# Designing a minibinder against a Streptomyces ML domain-containing protein

The target is an ML domain-containing protein from Streptomyces.

Target sequence, possibly a single domain of the protein: MTSWEYEDAGQPADDLRIESVTLIPDPPARGSEVKMLIKGHVQNAIEDGAYYDLTVKLGLIKLLHKQVDLFEEIRSGVLSVSPDPAGGPIKPGDVELTHTVKLPKEVPPAKFKLEIRGVTAAEDNLLALNLKVDLIG

Starting minibinder: ELRFLKYFPSPAAAKEGFKRHLRSVVRIQARLERLRAEGGAGTRRMVERDVARLERLSQLYFELFIEAEAEEARLNQ

Computed backbone of the complex, before any changes:
Amino acid sequence: MTSWEYEDAGQPADDLRIESVTLIPDPPARGSEVKMLIKGHVQNAIEDGAYYDLTVKLGLIKLLHKQVDLFEEIRSGVLSVSPDPAGGPIKPGDVELTHTVKLPKEVPPAKFKLEIRGVTAAEDNLLALNLKVDLIG
Amino acid sequence: ELRFLKYFPSPAAAKEGFKRHLRSVVRIQARLERLRAEGGAGTRRMVERDVARLERLSQLYFELFIEAEAEEARLNQ
């Protein structure tokens, strides 16, 4: 029973190449924390100033769009990066990114689409990820 | 300063407003999809206008919800 799926919408030249995406717990649970674990490979160092656009859709309707500073999330602990950049750029090589969000218990049963588009500090493509999350049950 | 107070009397009310809005989006979205599939050019234009209005409201309610959550956290520290 698959309650979610992902699609790598990125290009080979993207600075972060995605190997896998995992949601924890699987299936995602309303009213609890959901962690998104991204395993990937960084091709060029990712500098402070990188950000991503998040768009959340329900059918025809874009429910929200926000731009999120990647390194502000690292500093706050919402985004965990391994190996730890220790206040510096994310270095080239294999990485694990863990992004933690709280899924409100009040989220209606519906099929949600998330589009995540990362951009480097130099305005190059960082990553592109699509998620479909089915909360109908 | 607290933008949600322009629309709701409290953080709890703002959060409830977003939840009600999400329930409405589920119903309205389903209806708009059916109309788009069945209708002609005039109906599709009406659907596009309604979609745009709903998207603006959704973004607003989301922003108010986030602000309300932050205010609750500040008050409960």
């Amino acid at each position: 029973m698959t309650s979610w799926e992902y699609e790598d919408a990125g290009q080979p030249a993207d600075d972060l190449r995605i190997e896998s995406v995992t949601l924890i717990p699987d299936p995602p649970a309303r009213g609890s924390e959901v962690k998104m674990l991204i395993k990937g490979h960084v091709q060029n160092a990712i500098e402070d100033g990188a950000y991503y656009d998040l768009t959340v859709k329900l059918g025809l309707i874009k429910l929200l769009h926000k731009q999120v500073d990647l390194f502000e999330e690292i500093r706050s602990g919402v985004l965990s990066v391994s190996p730890d950049p220790a206040g510096g750029p994310i270095k080239p090589g294999d990485v694990e990114l863990t992004h933690t969000v709280k899924l409100p218990k009040e989220v209606p049963p519906a099929k949600f689409k998330l589009e995540i588009r990362g951009v480097t500090a130099a305005e190059d493509n960082l990553l592109a990820l699509n998620l479909k999350v089915d909360l109908i049950g | 300063e607290l933008r949600f107070l322009k629309y709701f009397p409290s953080p709890a009310a703002a959060k409830e407003g977003f939840k009600r809005h999400l329930r409405s989006v589920v119903r309205i979205q389903a209806r708009l999809e059916r109309l788009r599939a069945e209708g002609g050019a005039g109906t599709r234009r009406m659907v596009e206008r309604d979609v745009a209005r709903l998207e603006r409201l959704s973004q607003l309610y989301f922003e108010l919800f986030i602000e309300a959550e932050a205010e609750e956290a500040r008050l409960n520290q």

All structures and outcomes are computed rather than measured, with binding judged by how a structure prediction model scores each variant's interface.

## Trial 1: V51M

V51M, in the binder's third helix, scores below the starting design, our first baseline. Val51 touches target Leu60 and Ile61, where a loop meets a strand. Methionine keeps only Ile61, and the binder shifts, gaining contacts with target Glu106 and Pro108 but losing others with Ile61 and Leu63. The longer side chain probably fits this spot poorly.

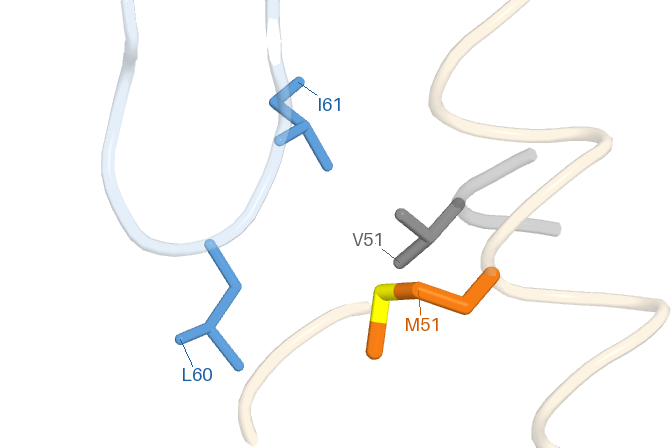
V51M, with the old side chain in gray, the new one in orange, and target Leu60 and Ile61 in blue. Throughout, dashed lines are the polar contacts of just the one model drawn; the discussion ignores those that don't recur across predictions.

## Trial 2: L54I

L54I, in helix 3, leaves predicted affinity about the same. Both isomers rest against target Ile61, which suggests that either hydrophobic shape serves here. The baseline keeps leucine.

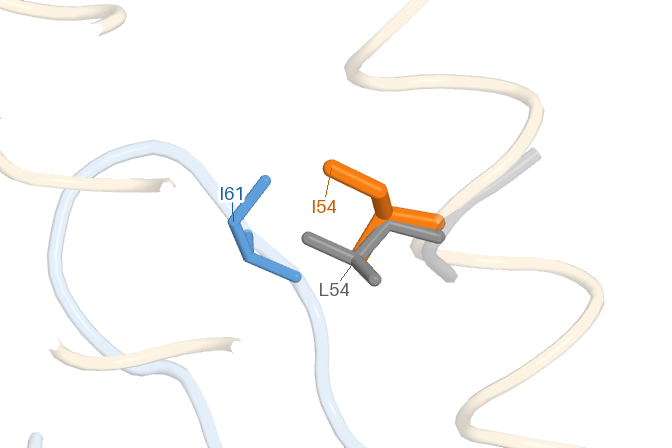
L54I beside target Ile61.

## Trial 3: S58K and Q59L

Together, S58K and Q59L in helix 3 bring a large predicted loss. In the baseline, Ser58 lies against target Leu63 and Gln59 hydrogen-bonds to the backbone of target His65; the variant cannot be placed reliably. Lysine puts a charge beside a nonpolar residue, and leucine's side chain cannot hydrogen-bond, so either change could be responsible.

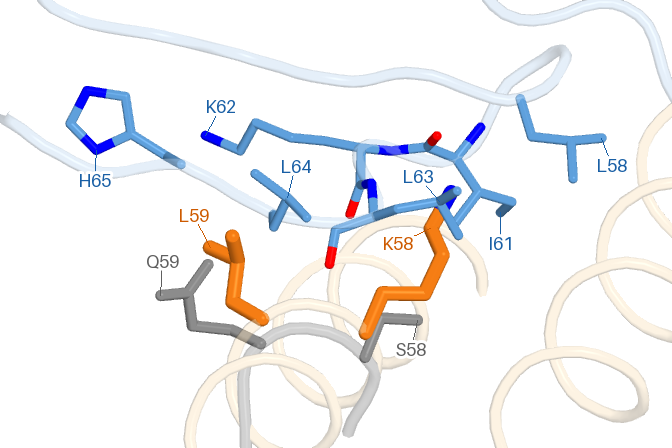
S58K and Q59L laid onto the baseline pose, near target Leu63, Leu64 and His65.

## Trial 4: E55L

E55L is far inferior by the score. Glu55, in helix 3, contacts target Ile61 and Lys62 and hydrogen-bonds to the Lys62 backbone. With leucine, the binding arrangement becomes uncertain. An exposed strand backbone favors polar partners, so losing that bond is a plausible cause.

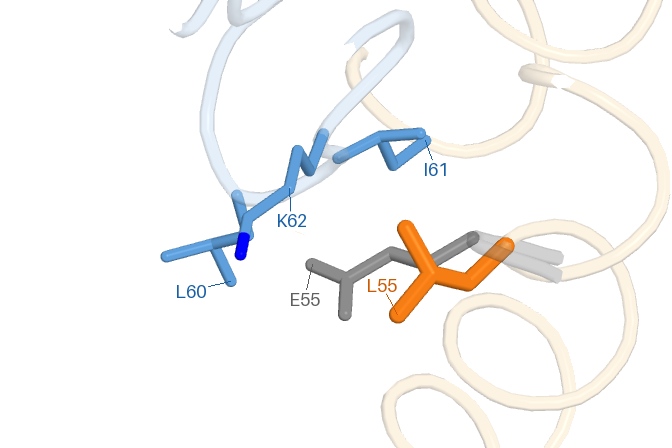
E55L with target Leu60, Ile61 and Lys62.

## Trial 5: S58R

S58R is predicted to weaken binding greatly. Serine fits against target Leu63, whereas arginine leaves the binder without a dependable placement. A long, charged side chain appears unsuited to this site, which suggests that lysine contributes to the loss in trial 3.

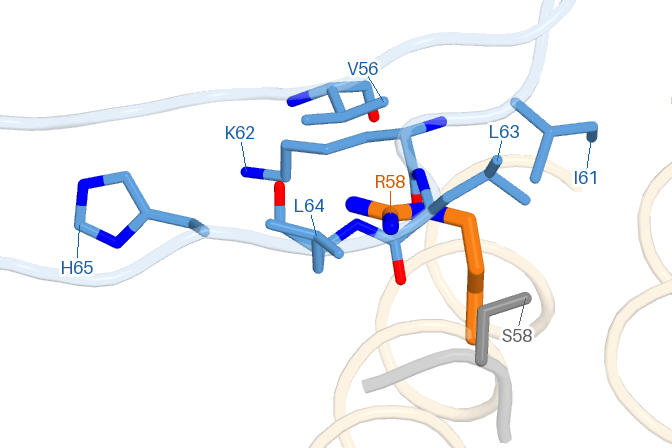
S58R laid onto the baseline pose, with target Val56 and Ile61 through His65.

## Trial 6: S58W

With S58W, predicted affinity is lower. Tryptophan retains serine's contact with target Leu63 and adds a hydrogen bond to its backbone. However, binder Leu22 and Val25 both lose Leu63, and binder Gln59 loses its bond to target His65. The bulky ring seems to make its own contacts at its neighbors' expense.

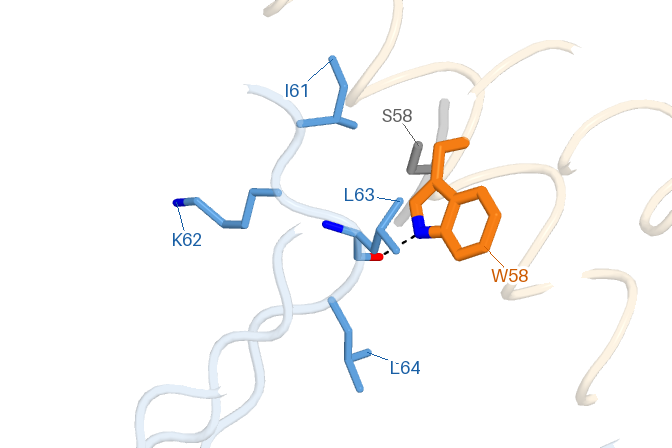
S58W beside target Ile61, Lys62, Leu63 and Leu64.

## Trial 7: E55W

E55W scores below the baseline. Tryptophan still lies against target Lys62 but gives up glutamate's bond to that backbone and its contact with target Ile61. As with leucine, the missing hydrogen-bond acceptor probably matters, although this loss is less severe.

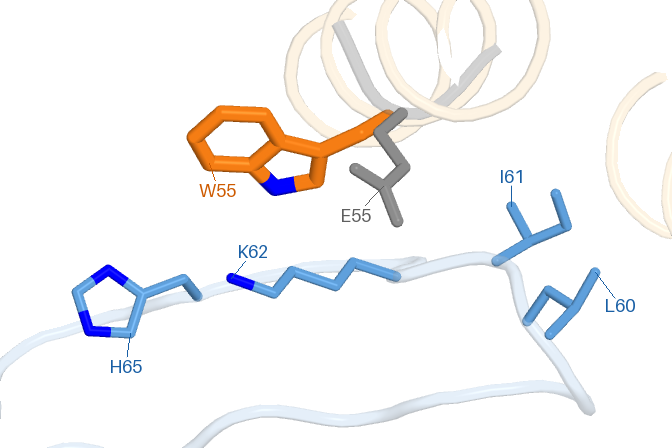
E55W with target Leu60, Ile61, Lys62 and His65.

## Trial 8: L32H

L32H, in helix 2, gives a predicted loss. Leucine only grazes target Leu60, and histidine only grazes target Ile61. The effect may be indirect, since binder Glu33 and Val51 both lose contact with Leu60 when the more polar ring is present.

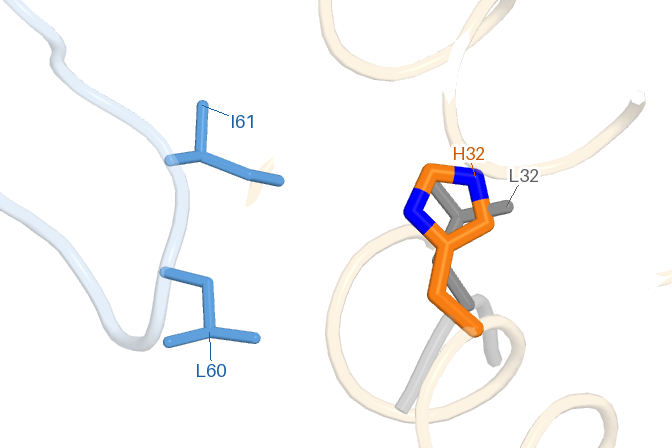
L32H near target Leu60 and Ile61.

## Trial 9: Q59K

Q59K scores about level with the baseline and is not kept. Glutamine's hydrogen bond to the backbone of target His65 gives way to a glancing contact with target Leu63. That particular bond therefore appears dispensable.

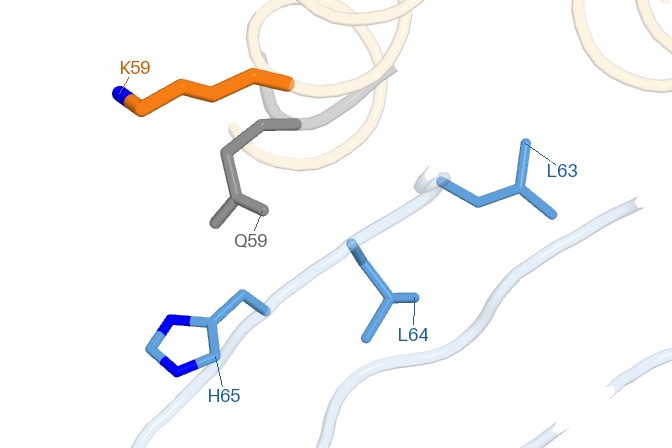
Q59K beside target Leu63, Leu64 and His65.

## Trial 10: V25L

V25L, in helix 2, is inferior by the score. Valine nestles among target Leu58, Ile61 and Leu63, while leucine reaches only Ile61. Both are hydrophobic, so this cluster of strand residues likely prefers valine's compact shape.

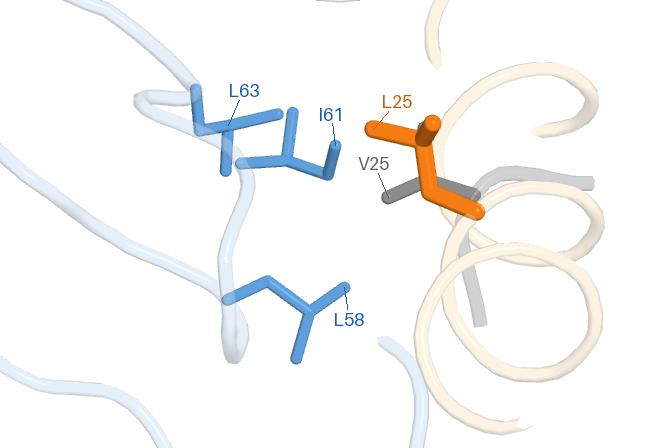
V25L with target Leu58, Ile61 and Leu63.

## Trial 11: V25R

Predicted affinity is far lower with V25R. Valine's hydrophobic contacts give way to a complex that cannot be modelled with confidence. Arginine is larger still than leucine, and burying its charge among nonpolar target side chains would probably be costly.

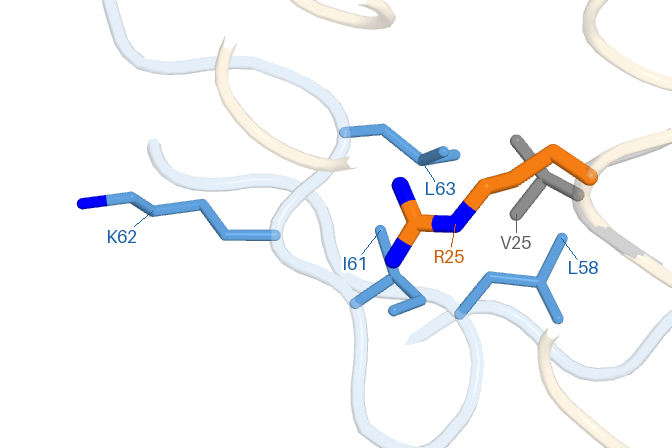
V25R laid onto the baseline pose, near target Leu58, Ile61 and Leu63.

## Trial 12: Q29N

Q29N, in helix 2, is superior by the score and becomes the baseline. Both amides touch target Leu58, Gly59 and Ile61 and hydrogen-bond to the backbone of target Leu60. The unchanged contacts do not explain the gain, though a shorter side chain may sacrifice less freedom on binding.

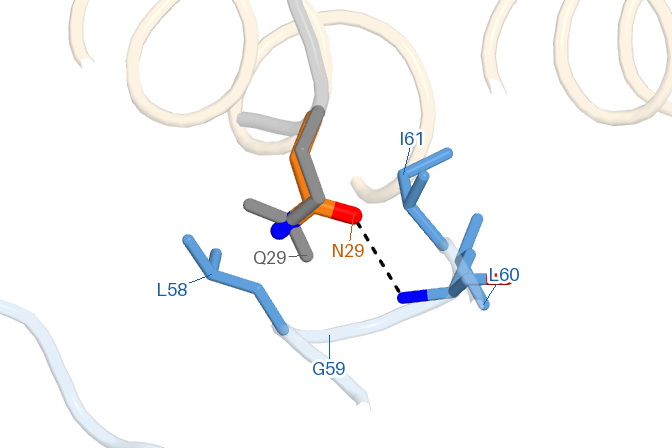
Q29N beside target Leu58, Gly59, Leu60 and Ile61.

## Trial 13: I28Q and L57E

I28Q in helix 2 and L57E in helix 3 together yield a predicted gain, and both are carried forward. Neither position touches the target consistently, before or after, so the contacts offer no explanation. Both changes replace hydrophobic side chains with polar ones, which may suit exposure to water, but neither can be credited alone.

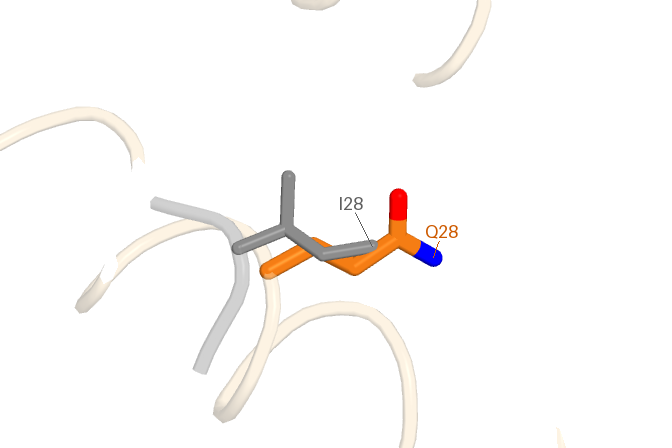
I28Q, with no target residue close enough to be drawn.

## Trial 14: S58G

S58G is predicted to weaken binding. Serine's contact with target Leu63 dwindles to a faint touch, and glycine also tends to destabilize helices. Given the larger replacements already tried, this position seems to need a side chain, but a small one.

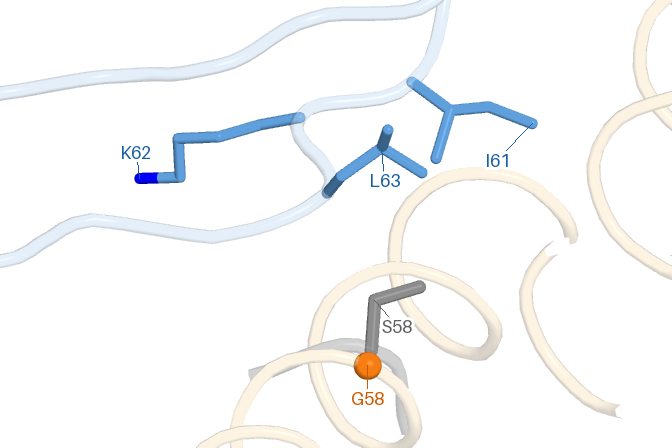
S58G near target Ile61, Lys62 and Leu63.

## Trial 15: V51W

V51W scores far below the baseline. Tryptophan preserves valine's contacts with target Leu60 and Ile61, but contacts change farther along the helix. Binder Phe62 loses target Lys66, binder Phe65 meets target Pro104 and Glu106, and binder Glu69 approaches the likewise negative Glu106. As with methionine, extra bulk may disturb how the binder sits, here with charge repulsion as a possible added cost.

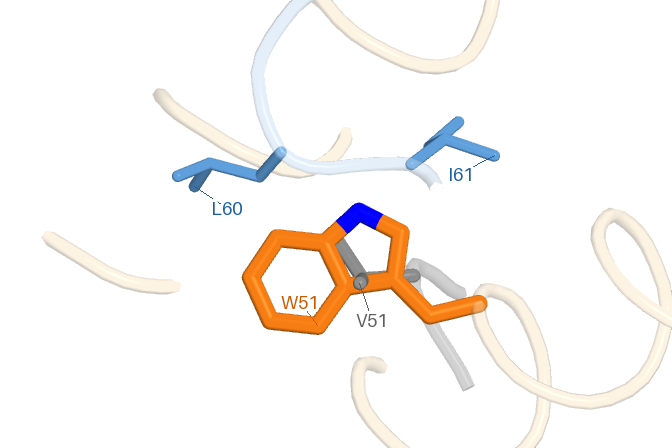
V51W beside target Leu60 and Ile61.

## Trial 16: E55D

E55D makes little difference to the score, so Glu55 stays. Aspartate loses target Ile61 but still contacts target Lys62 and bonds to its backbone. Leucine and tryptophan both lack the carboxylate, which supports the inference that this hydrogen bond is the position's main contribution.

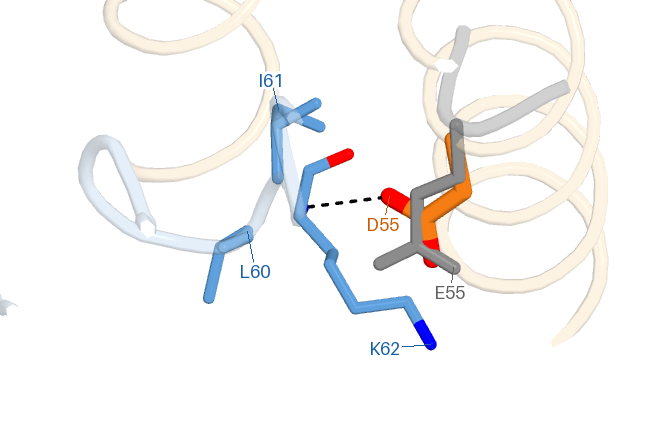
E55D with target Leu60, Ile61 and Lys62.

## Trial 17: I66F

I66F, in helix 3, produces a large predicted gain and joins the baseline. Isoleucine has no lasting contact with the target, whereas phenylalanine reaches target Leu64. Binder Phe18, Leu22 and Gln59 also gain target Glu106, Val107 and Leu64, respectively, while binder Val25 loses target Leu63 and binder Phe62 loses target Lys66. The aromatic ring plausibly extends the hydrophobic interface along the strand.

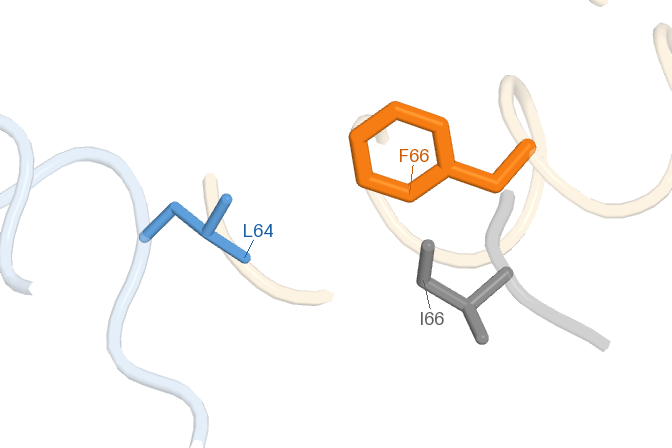
I66F beside target Leu64.

## Trial 18: R23D

Predicted affinity is essentially unchanged by R23D, in helix 2, and the baseline retains arginine. Either residue merely brushes target Pro108, so the sign of the charge seems to matter little at this peripheral site.

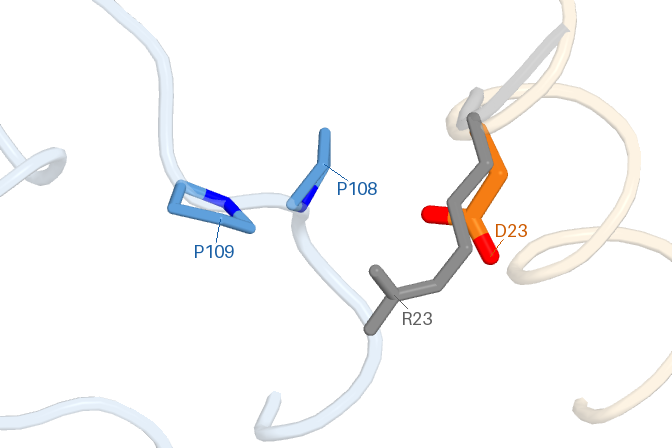
R23D near target Pro108 and Pro109.

## Trial 19: K19R and N29W

K19R and N29W, both in helix 2, together score on a par with the baseline, and neither is kept. Arginine touches target Glu106 as lysine does. Tryptophan covers target Leu58 through Ile61 but lacks asparagine's bond to the Leu60 backbone. Binder Arg23 gains a bond to the backbone of target Glu106 and contact with Pro108, while binder Val25 loses target Ile61 and binder Glu33 and Val51 lose target Leu60. Gains and losses may cancel, but the two changes cannot be separated.

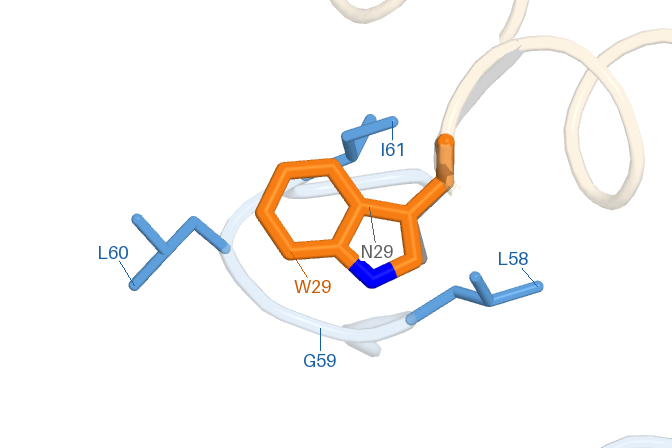
N29W with target Leu58, Gly59, Leu60 and Ile61.

## The final design

The best design is the baseline from trial 17, carrying I28Q, Q29N, L57E and I66F. It scores far above the start, and its interface is predicted with confidence.

Final sequence: ELRFLKYFPSPAAAKEGFKRHLRSVVRQNARLERLRAEGGAGTRRMVERDVARLERESQLYFELFFEAEAEEARLNQ

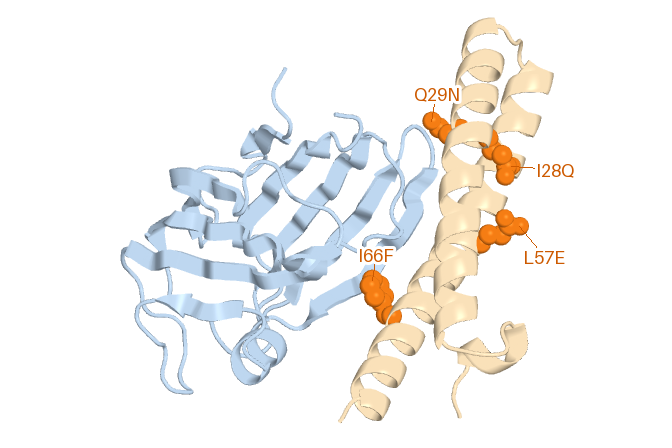
The final complex, with the target in pale blue, the binder in pale orange, and side chains that differ from the start as orange spheres.

## What this target wants from a binder

The predictions favor hydrophobic coverage of target Leu58, Leu60, Ile61, Leu63 and Leu64 by helices 2 and 3. Around Ile61, they prefer compact valines at binder positions 25 and 51 and accept leucine or isoleucine at 54. Target Leu64 accommodates the rings of binder Phe62 and Phe66, the latter giving the largest predicted gain. Binder Leu22 links target Leu63 to the loop bearing Val107 and Pro108, a loop that binder Phe18, Val26 and Phe65 also contact.

Two polar contacts with the target backbone complement this surface. At binder position 55, the predictions favor glutamate or aspartate, bonded to target Lys62. At position 29 they favor asparagine over glutamine, bonded to target Leu60, although tryptophan is tolerated alongside K19R. Serine is the best residue tried at binder position 58, and polar residues at 28 and 57 are favored as a pair.

The predictions disfavor extra bulk at binder positions 25, 51 and 58, glycine at 58, histidine at 32 and hydrophobic replacements at 55. Arginine at 25 or 58, facing the target's nonpolar side chains, is among the costliest choices by the score.